Our target today is the CASTOR ACT domain-containing protein from Actinomycetes, and its sequence reads: MPREYSVTITPQILRVLPGRHAIVAGRPSQGDEVAAFVDAPDDPTTVREARAGEETWRAISSHGSAHGLETAGMTASLLVPLAAADVGVFVTSTSRADLVHVAEAQLDLAVTALTEAGHVVER
Our binder is an antibody Fv, a heavy and a light variable domain, and it starts from this pair: VH: EVQLVQSGPELKKPGASVKVSCKASGYNSTIHRANWVRQAPGQGLEWMGWINAYIDQLTYADDFKGRFVFSLDTSVSTAYLQISSLKAEDTAVYYCERISEYDNWGQGTLVTVSS VL: DIQVTQSPSSLSASVGDRVTITCITSTDVNKMLNWYQQKPGKVPKLLISGAYILRPGVPSRFSGSGSGTDFTLTISSLQPEDVATYYCLQFMTTPSTFGQGTKVEIK

The predicted pose of the binder on its target:
């Protein structure tokens, strides 16, 4: 049989962060408790504390096993199992880790997928 | 929660084969990954290998290459360990472990190989 | 394959004592090291994952530390129910490797 892809999963220490976020179009407003801002030219996007009634997203951080910008395959090791489980993601990073947001409704599924792929997930 | 129930003890003669089953049951019982661990009488734990359907990976530790075969049947939530050409030194308890948010071990399956 | 050397092989201590068990790996495994407890006649139980993360339901007297090649399991105040054999496992590189075990007994 032809071989398509082989992705090696590098195990990481992941942590579900306590914040409950909304992911919204536009720049931060005064008074927002901002977790991230992506200043994309055509689509600035703000991650901030969620307000009542908004779809809630949870961040999963890879800071527990921290890596530098130069380490290949670290983000893919998170995204491959999440994609295989049909978990929607919003991906950001810090200089030493990834922050992967998943919808609150999919958090348990995401944690299961990451754990079964070989990661350690701390709630 | 999830429980892992292994097949019962086996008494075999050298040269025979055995197939140990490890069935997951309970909430969210689909099994995609199983570790296999051996413990010979009075001895420590040995990691035998794993099967991981999420990443299409099947790995055996060196001492378990050849006669030991892992498989999964996700339709019945069951992992299998097959050992062929049994030898007296295969006498041990064989554990399955599902690595998930909660650590789950099967109760162990004693395989005894004697003349 | 990564070699994992666990020490001591056995120890005997009094109730209330601080107990320290070490694992040394032949190569850097970052924090990808687990600690397991196996009480006599029981199945193994994961105590600590990722070198330092205490698993749910595990008493807080257990802690883990270390990174790279040197790892420590500590029982801050040994209790009678802690009589067991303790194993470390590296899972950075397959095949994963158990240490040889440390048998802990009460004097």
């Amino acid at each position: 049989m032809p071989r398509e892809y082989s992705v090696t999963i590098t195990p990481q220490i992941l942590r579900v962060l306590p914040g409950r976020h909304a992911i919204v179009a536009g720049r931060p407003s005064q008074g927002d408790e901002v977790a991230a801002f992506v200043d994309a030219p055509d689509d600035p996007t703000t991650v901030r504390e969620a307000r009542a009634g908004e779809e809630t997203w949870r961040a999963i951080s890879s800071h527990g096993s921290a890596h530098g910008l130069e380490t290949a395959g670290m983000t893919a090791s998170l995204l491959v199992p999440l994609a295989a489980a049909d978990v929607g993601v919003f991906v950001t990073s810090t200089s030493r880790a990834d922050l992967v947001h998943v919808a609150e409704a999919q958090l348990d599924l995401a944690v299961t997928a990451l754990t079964e792929a070989g990661h350690v997930v701390e709630r | 929660e999830v429980q892992l129930v292994q097949s019962g003890p086996e008494l075999k003669k050298p040269g025979a084969s055995v197939k140990v089953s490890c069935k997951a049951s309970g909430y969210n019982s689909t099994i995609h990954r199983a570790n296999w661990v051996r413990q010979a009488p009075g001895q420590g734990l040995e990691w035998m290998g794993w099967i991981n359907a999420y990443i299409d990976q099947l790995t055996y530790a060196d001492d378990f290459k050849g006669r030991f075969v892992f498989s999964l049947d996700t339709s019945v939530s069951t992992a299998y360990l097959q050992i062929s050409s049994l030898k007296a030194e295969d006498t041990a308890v064989y554990y399955c472990e599902r690595i998930s948010e909660y650590d789950n071990w099967g109760q162990g399956t004693l395989v005894t190989v004697s003349s | 394959d990564i070699q994992v050397t666990q020490s001591p092989s056995s120890l005997s201590a009094s109730v209330g004592d601080r107990v320290t068990i070490t694992c040394i790996t032949s190569t850097d495994v970052n924090k990808m090291l687990n600690w397991y407890q196996q009480k006599p006649g029981k199945v193994p139980k994961l105590l600590i994952s990722g070198a330092y993360i205490l698993r749910p339901g595990v008493p807080s007297r257990f802690s883990g530390s270390g990174s790279g090649t040197d790892f420590t399991l500590t029982i801050s105040s040994l209790q009678p129910e802690d009589v067991a054999t303790y194993y470390c496992l590296q899972f950075m590189t397959t095949p994963s490797t158990f240490g040889q075990g440390t048998k802990v007994e009460i004097k």

I write H: for the heavy chain and L: for the light chain, and I count residues straight along each chain as shown. Anything without a prefix belongs to the target.

The site is a surface where a helix, two strands and some loops come together. In the starting model, the heavy chain sits over the helix around Ala113, Thr115 and Glu116. H:Arg33 hydrogen-bonds to the backbone there, and H:Arg98 forms a salt bridge with Glu116. The light chain covers the strands: L:Met32 and L:Phe91 lie against Pro11, with Gln12, Ile13 and Val120 close by, and L:Ile53 rests on Glu122. So one half of the site is acidic and the other mostly greasy.

Every structure and every binding effect I describe is calculated; nobody has measured any of it. Each mutant is built on the best design so far, which I call the current lead.

We begin with H:Ile99Leu/L:Pro95Thr. H:Ile99, in CDR-H3, only grazes Thr115 and Glu116, while L:Pro95, in CDR-L3, has no steady contact with the target. This double substitution is predicted to be a loss for binding, so the lead stays as it is. H:Leu99 makes the same light contact and L:Thr95 still makes none. A hydrogen bond from L:Lys31 to the backbone of Gly64 disappears, but that is thin evidence, and the contacts don't really explain the result.

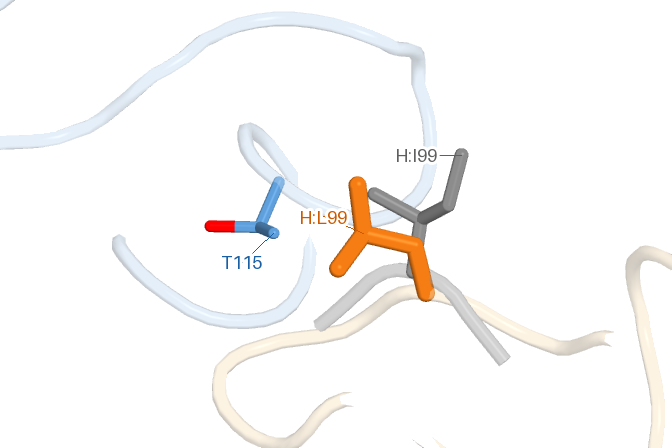
H:Ile99Leu in close-up beside target residue Thr115, with the old side chain in gray, the new one in orange and the target in blue. Dashes in these pictures mark polar contacts in a single prediction; the text follows the consensus of the predictions, so the two can differ.

The next mutant is H:Trp50Tyr/L:Phe91Ser. H:Trp50, in CDR-H2, brushes Ala117. L:Phe91, in CDR-L3, packs against Pro11 and Val120. Assuming the binder acquires both substitutions, the complex is predicted to be about as stable as before, and the lead is kept. H:Tyr50 loses its touch on the target, and L:Ser91 just grazes Pro11. Meanwhile H:Tyr54 settles on Ala84 and L:Met32 reaches Val120. Perhaps those new contacts make up for the missing aromatic ring.

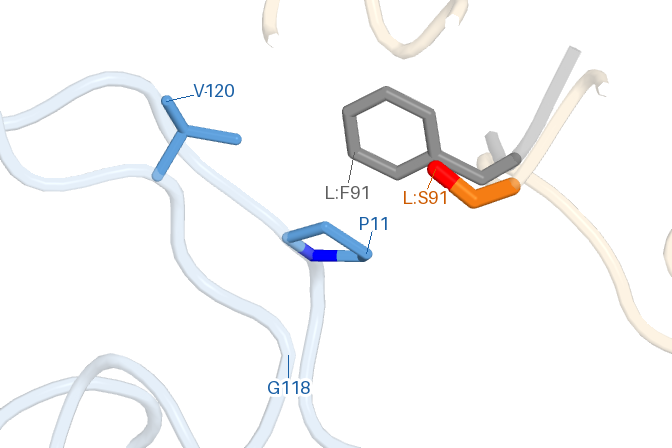
L:Phe91Ser, with target residues Pro11, Gly118 and Val120.

Now H:Asn52Tyr/H:Asp56Asn, both in CDR-H2. The side chain of H:Asn52 hydrogen-bonds to the backbone of Glu116; H:Asp56 has no steady contact. Scoring of this pair against the target places it above the current lead in predicted binding, so it becomes the new lead. H:Tyr52 gives up the hydrogen bond and packs on Ala117 instead. Around it, H:Arg33 gains a hydrogen bond to the backbone of Ala117, H:Tyr54 packs on Ala84 and H:Ile55 on Val7. H:Asn56 still touches nothing steadily. A likely reason is that the larger aromatic side chain covers more of the helix, though the two substitutions are not separated.

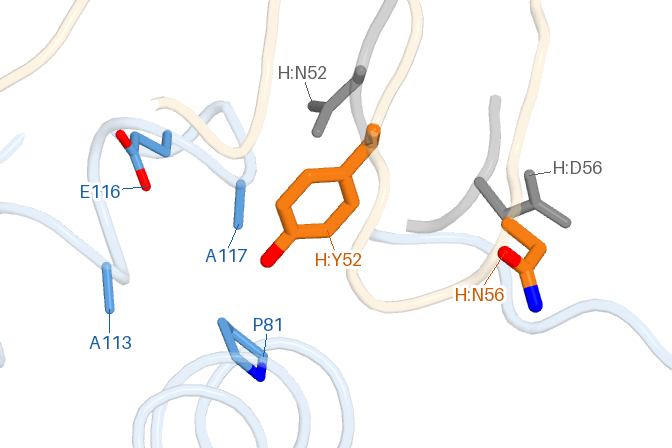
H:Asn52Tyr and H:Asp56Asn, with target residues Pro81, Ala113, Glu116 and Ala117.

On the light chain, we try L:Met32Leu/L:Phe91Val. L:Met32, in CDR-L1, packs on Pro11, Gln12 and Ile13, and L:Phe91 again covers Pro11 and Val120. With these substitutions, the predicted affinity of the binder for the target stays roughly where it was, and the lead is unchanged. L:Leu32 keeps Pro11 and Ile13 but leaves Gln12, and L:Val91 merely skims Pro11. All the side chains involved are nonpolar, which may be why the patch tolerates the trade.

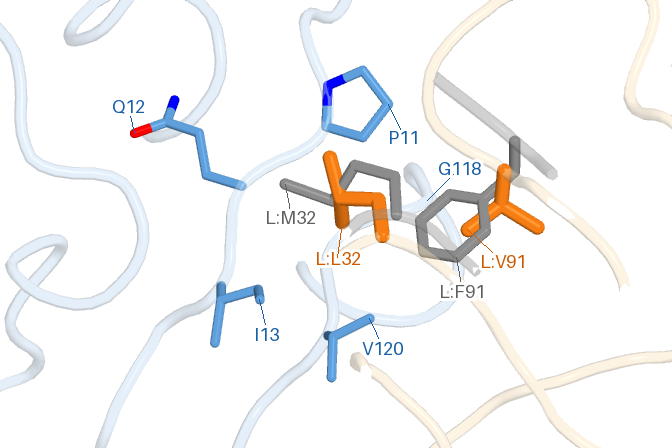
L:Met32Leu and L:Phe91Val, with target residues Pro11, Gln12, Ile13, Gly118 and Val120.

L:Met32Leu returns in the following mutant, this time with H:Arg33Tyr. In the lead, H:Arg33, in CDR-H1, packs on Glu116 and its side chain hydrogen-bonds to the backbone of Glu116 and Ala117. L:Met32 has the contacts we just saw. Summary line: H:Arg33Tyr/L:Met32Leu and predicted binding to the target. Direction: downward. The lead stands. H:Tyr33 still packs on Glu116, but both backbone hydrogen bonds are gone, and so is one from H:His32 to Glu116. L:Leu32 keeps all three of its neighbors. The suspicion falls on losing arginine's positive charge beside an acidic residue, but the pair doesn't prove it.

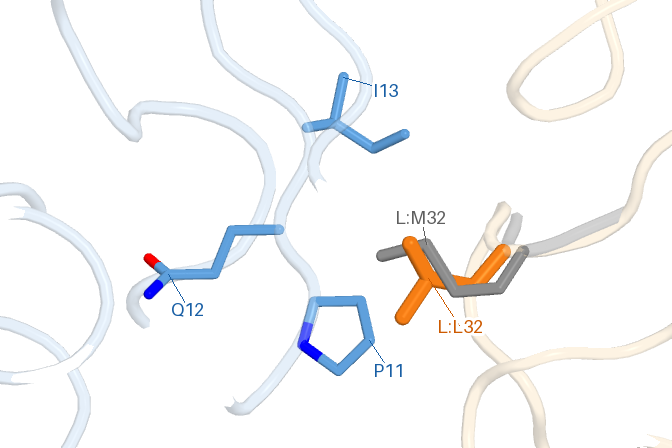
L:Met32Leu, with target residues Pro11, Gln12 and Ile13.

Next comes H:Ser100Ala/L:Met92Leu, one substitution in each CDR3. H:Ser100 lightly touches Thr112 and Thr115, and L:Met92 lightly touches Pro11. By this calculation, the pair appears to boost predicted binding, and it is carried forward as the new lead. The replaced positions keep the same light contacts. Elsewhere, H:His32 now packs on Glu116 and hydrogen-bonds to it through its own backbone, while H:Glu101 loses a salt bridge with Arg123. With gains and losses both in view, the contacts don't tell us which change matters.

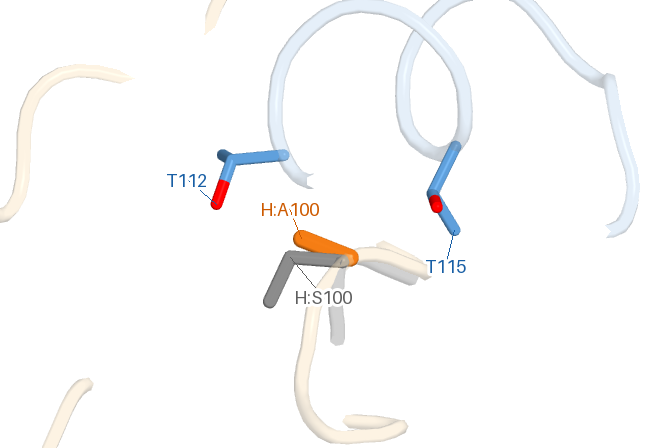
H:Ser100Ala, with target residues Thr112 and Thr115.

Here is a larger combination: H:Ile55Met/H:Arg98Tyr/L:Asn30Arg/L:Thr94Asp. H:Ile55, in CDR-H2, packs on Val7 and Ile9. H:Arg98, in CDR-H3, holds its salt bridge with Glu116. L:Asn30, in CDR-L1, grazes Ile13, and L:Thr94, in CDR-L3, has no steady contact. Together they are predicted to be a gain for binding, and all four enter the lead. H:Met55 packs on Val7 and Val80. H:Tyr98 replaces the salt bridge with a hydrogen bond to Glu116 and packs on it too. L:Arg30 packs on Ser65 and hydrogen-bonds to the backbone of Ser65 and Ala66, whereas L:Asp94 remains without a contact. H:Gln57 also picks up a hydrogen bond to the backbone of Val7. The long, polar L:Arg30 plausibly helps by reaching a loop that asparagine did not, but no single substitution can claim the gain.

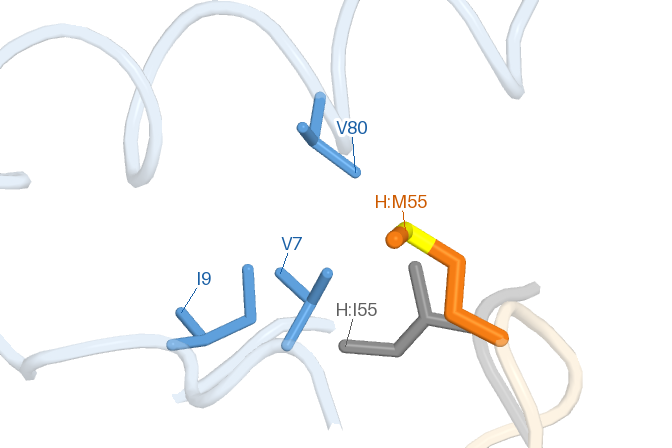
H:Ile55Met, with target residues Val7, Ile9 and Val80.

Back to the light chain, with L:Ile53Thr/L:Phe91Tyr. L:Ile53, in CDR-L2, packs on Glu122, and L:Phe91 packs on Pro11 and Val120. Assuming the binder acquires these two, the complex is predicted to be much less stable, so the lead stays. L:Thr53 does find a hydrogen bond to Glu122 and packs on Val120, while L:Tyr91 keeps Pro11 and loses Val120. Across the interface, H:His32 and H:Arg33 each lose a hydrogen bond to Glu116. One plausible cost is the added polarity beside a greasy patch, though that hardly accounts for so large a drop.

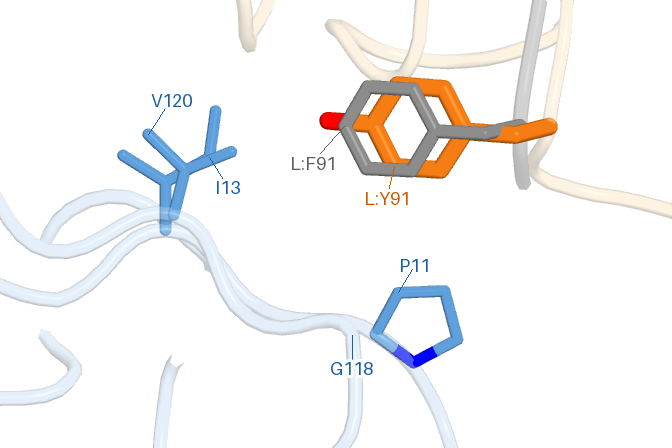
L:Phe91Tyr, with target residues Pro11, Ile13, Gly118 and Val120.

L:Phe91Tyr appears again in H:Thr30Asn/H:Ile31Val/L:Ser49Asn/L:Phe91Tyr. H:Thr30 and H:Ile31, both in CDR-H1, only skim Glu116. L:Ser49, a framework residue, packs on Val120, as does L:Phe91, which also covers Pro11. Scoring of the four against the target places them below the current lead in predicted binding, and they are dropped. The first three positions keep their contacts. L:Tyr91 once more holds Pro11 without Val120, and H:Ile99 no longer packs on Thr115. A tyrosine hydroxyl may again suit this nonpolar spot poorly, but four changes blur the picture.

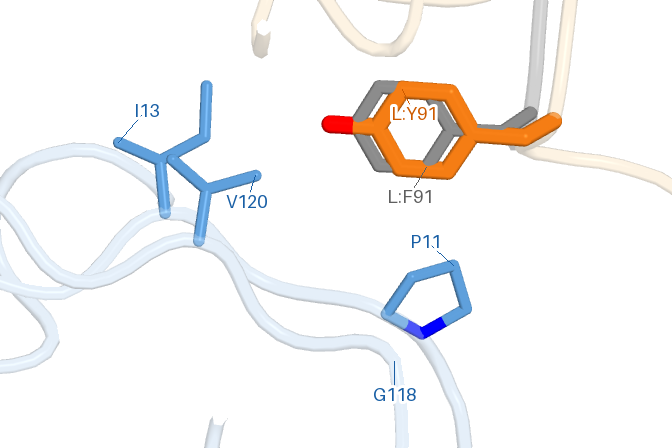
L:Phe91Tyr, here combined with three other substitutions, with target residues Pro11, Ile13, Gly118 and Val120.

Another four-part mutant is H:Met55Thr/H:Gln57Lys/L:Arg30Gly/L:Leu92Phe. H:Met55 packs on Val7 and Val80, and the side chain of H:Gln57 hydrogen-bonds to the backbone of Val7. L:Arg30 is engaged with Ser65 and Ala66, and L:Leu92 grazes Pro11. With these substitutions, the predicted affinity of the binder for the target falls, and the lead holds. H:Thr55 packs on Val7 and Ile9, H:Lys57 only brushes the loop, and L:Gly30 barely reaches Ala66. L:Phe92 does gain packing on Ala66 and His67. Glycine has no side chain to replace arginine's hydrogen bonds, which probably contributes.

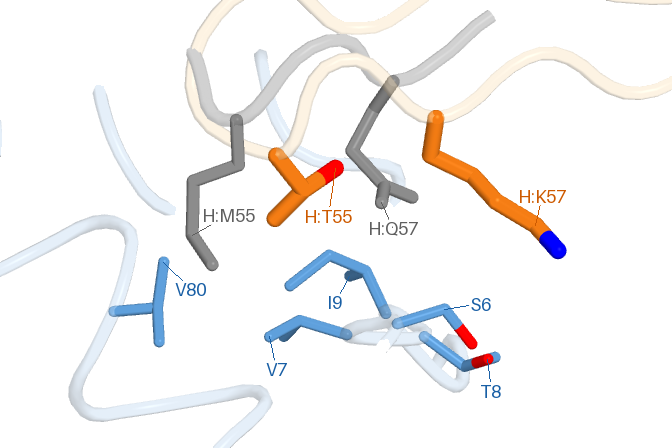
H:Met55Thr and H:Gln57Lys, with target residues Ser6, Val7, Thr8, Ile9 and Val80.

A gentler change at the same light-chain position comes with L:Arg30Lys/L:Ser49Asn. L:Arg30 packs on Ser65 and hydrogen-bonds to the backbone of Ser65 and Ala66; L:Ser49 packs on Val120. Summary line: L:Arg30Lys/L:Ser49Asn and predicted binding to the target. Direction: downward. Neither is kept. L:Lys30 has no steady contact at all, while L:Asn49 still packs on Val120. Lysine carries the same charge, so charge alone doesn't seem to be what arginine provides here.

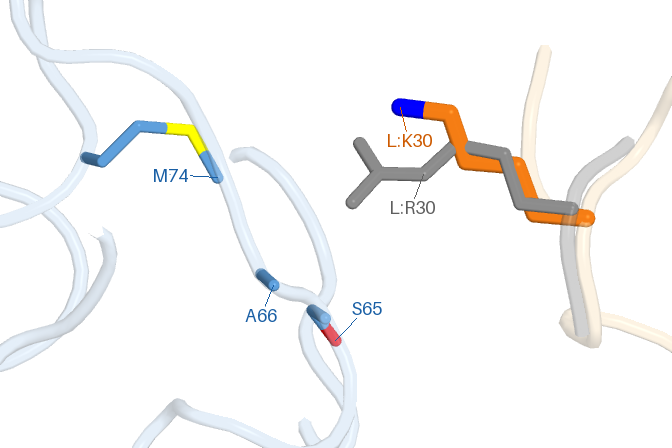
L:Arg30Lys, with target residues Ser65, Ala66 and Met74.

Now H:Arg33Glu/H:Ile99Glu/L:Met32Val/L:Phe91Val. H:Arg33 packs on Glu116 and hydrogen-bonds to the backbone of Glu116 and Ala117. H:Ile99 packs on Thr115, L:Met32 on Gln12 and Ile13, and L:Phe91 on Pro11 and Val120. By this calculation, the set appears to compromise predicted binding severely, and the lead is untouched. The model doesn't settle on a trustworthy placement of this mutant, so there are no new contacts to read. Two new negative charges close to Glu116 would be expected to repel it.

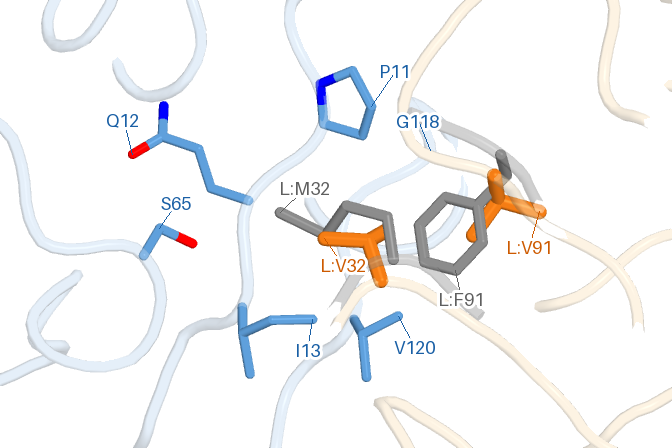
L:Met32Val and L:Phe91Val, laid onto the earlier design's pose, with target residues Pro11, Gln12, Ile13, Ser65, Gly118 and Val120.

In CDR-H2, we have H:Tyr54Met/H:Gln57Thr. H:Tyr54 packs on Ala84, and H:Gln57 makes its hydrogen bond to the backbone of Val7. The pair is predicted to be close to binding-neutral, and the lead does not change. H:Met54 still packs on Ala84. H:Thr57 has no steady contact, and H:Arg33 drops its hydrogen bond to the backbone of Ala117. Methionine is also large and nonpolar, which may be enough for Ala84.

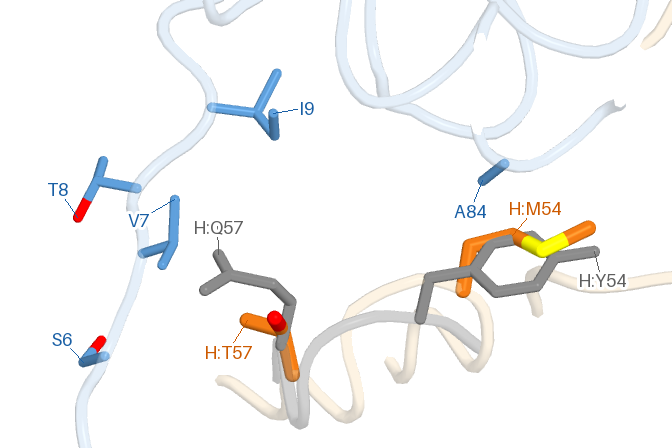
H:Tyr54Met and H:Gln57Thr, with target residues Ser6, Val7, Thr8, Ile9 and Ala84.

Then there is H:Gln57Ile/H:Tyr98Phe. H:Gln57 has the same hydrogen bond to the backbone of Val7, and H:Tyr98 both packs on Glu116 and hydrogen-bonds to it. Assuming the binder acquires both, the complex is predicted to be less stable, and the lead is retained. H:Ile57 packs on Ile9 instead. H:Phe98 still packs on Glu116, but without a hydroxyl it cannot keep the hydrogen bond. That loss is a reasonable suspect, though H:His32 also loses its backbone hydrogen bond to Glu116.

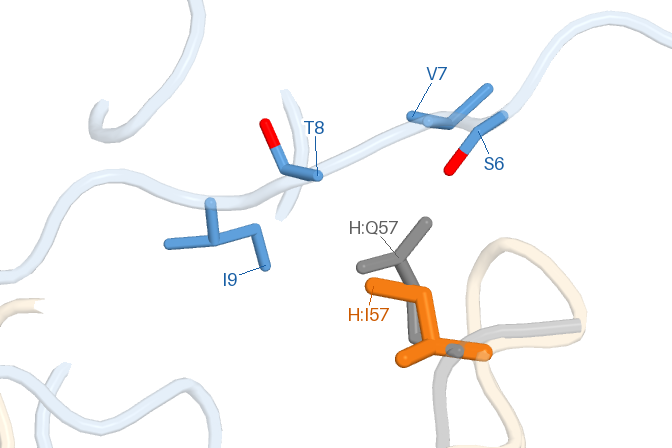
H:Gln57Ile, with target residues Ser6, Val7, Thr8 and Ile9.

That leaves the lead from the H:Ile55Met/H:Arg98Tyr/L:Asn30Arg/L:Thr94Asp mutant as the best overall, predicted to bind far better than the starting design: VH: EVQLVQSGPELKKPGASVKVSCKASGYNSTIHRANWVRQAPGQGLEWMGWIYAYMNQLTYADDFKGRFVFSLDTSVSTAYLQISSLKAEDTAVYYCEYIAEYDNWGQGTLVTVSS VL: DIQVTQSPSSLSASVGDRVTITCITSTDVRKMLNWYQQKPGKVPKLLISGAYILRPGVPSRFSGSGSGTDFTLTISSLQPEDVATYYCLQFLTDPSTFGQGTKVEIK

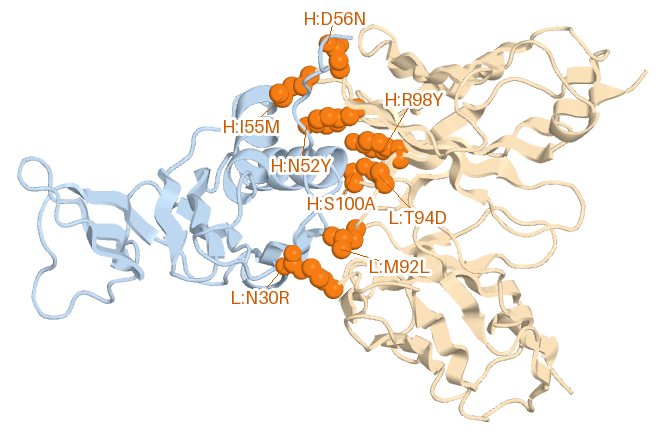
The whole final complex, with the target in pale blue, the binder in pale orange, and the side chains that differ from the start as orange spheres.

So what does this target want from a binder, as far as the predictions go? Around Glu116, they favor partners that are positive or can hydrogen-bond. H:Arg33 is the clearest case: tyrosine there goes with a loss and glutamate with a severe one, each alongside other changes. At H:98, tyrosine is in the best design, and phenylalanine comes with a loss. H:Tyr52 adds aromatic cover over Glu116 and Ala117.

At the loop of Ser65 and Ala66, the predictions favor arginine at L:30, since both the glycine and lysine mutants fare worse, again in company. Near Pro11, Ile13 and Val120, they favor nonpolar side chains at L:32 and L:91. L:Phe91 can apparently shrink to serine or valine in some combinations, but both mutants carrying tyrosine do worse. It also seems wise to keep L:Ile53 beside Glu122 and L:Ser49 on Val120.

Other places look more forgiving. H:54 accepts methionine, and H:57 accepts threonine in that same mutant, even without the hydrogen bond to Val7. What the predictions most advise against is negative charge facing Glu116, and giving up L:Arg30's hold on its loop.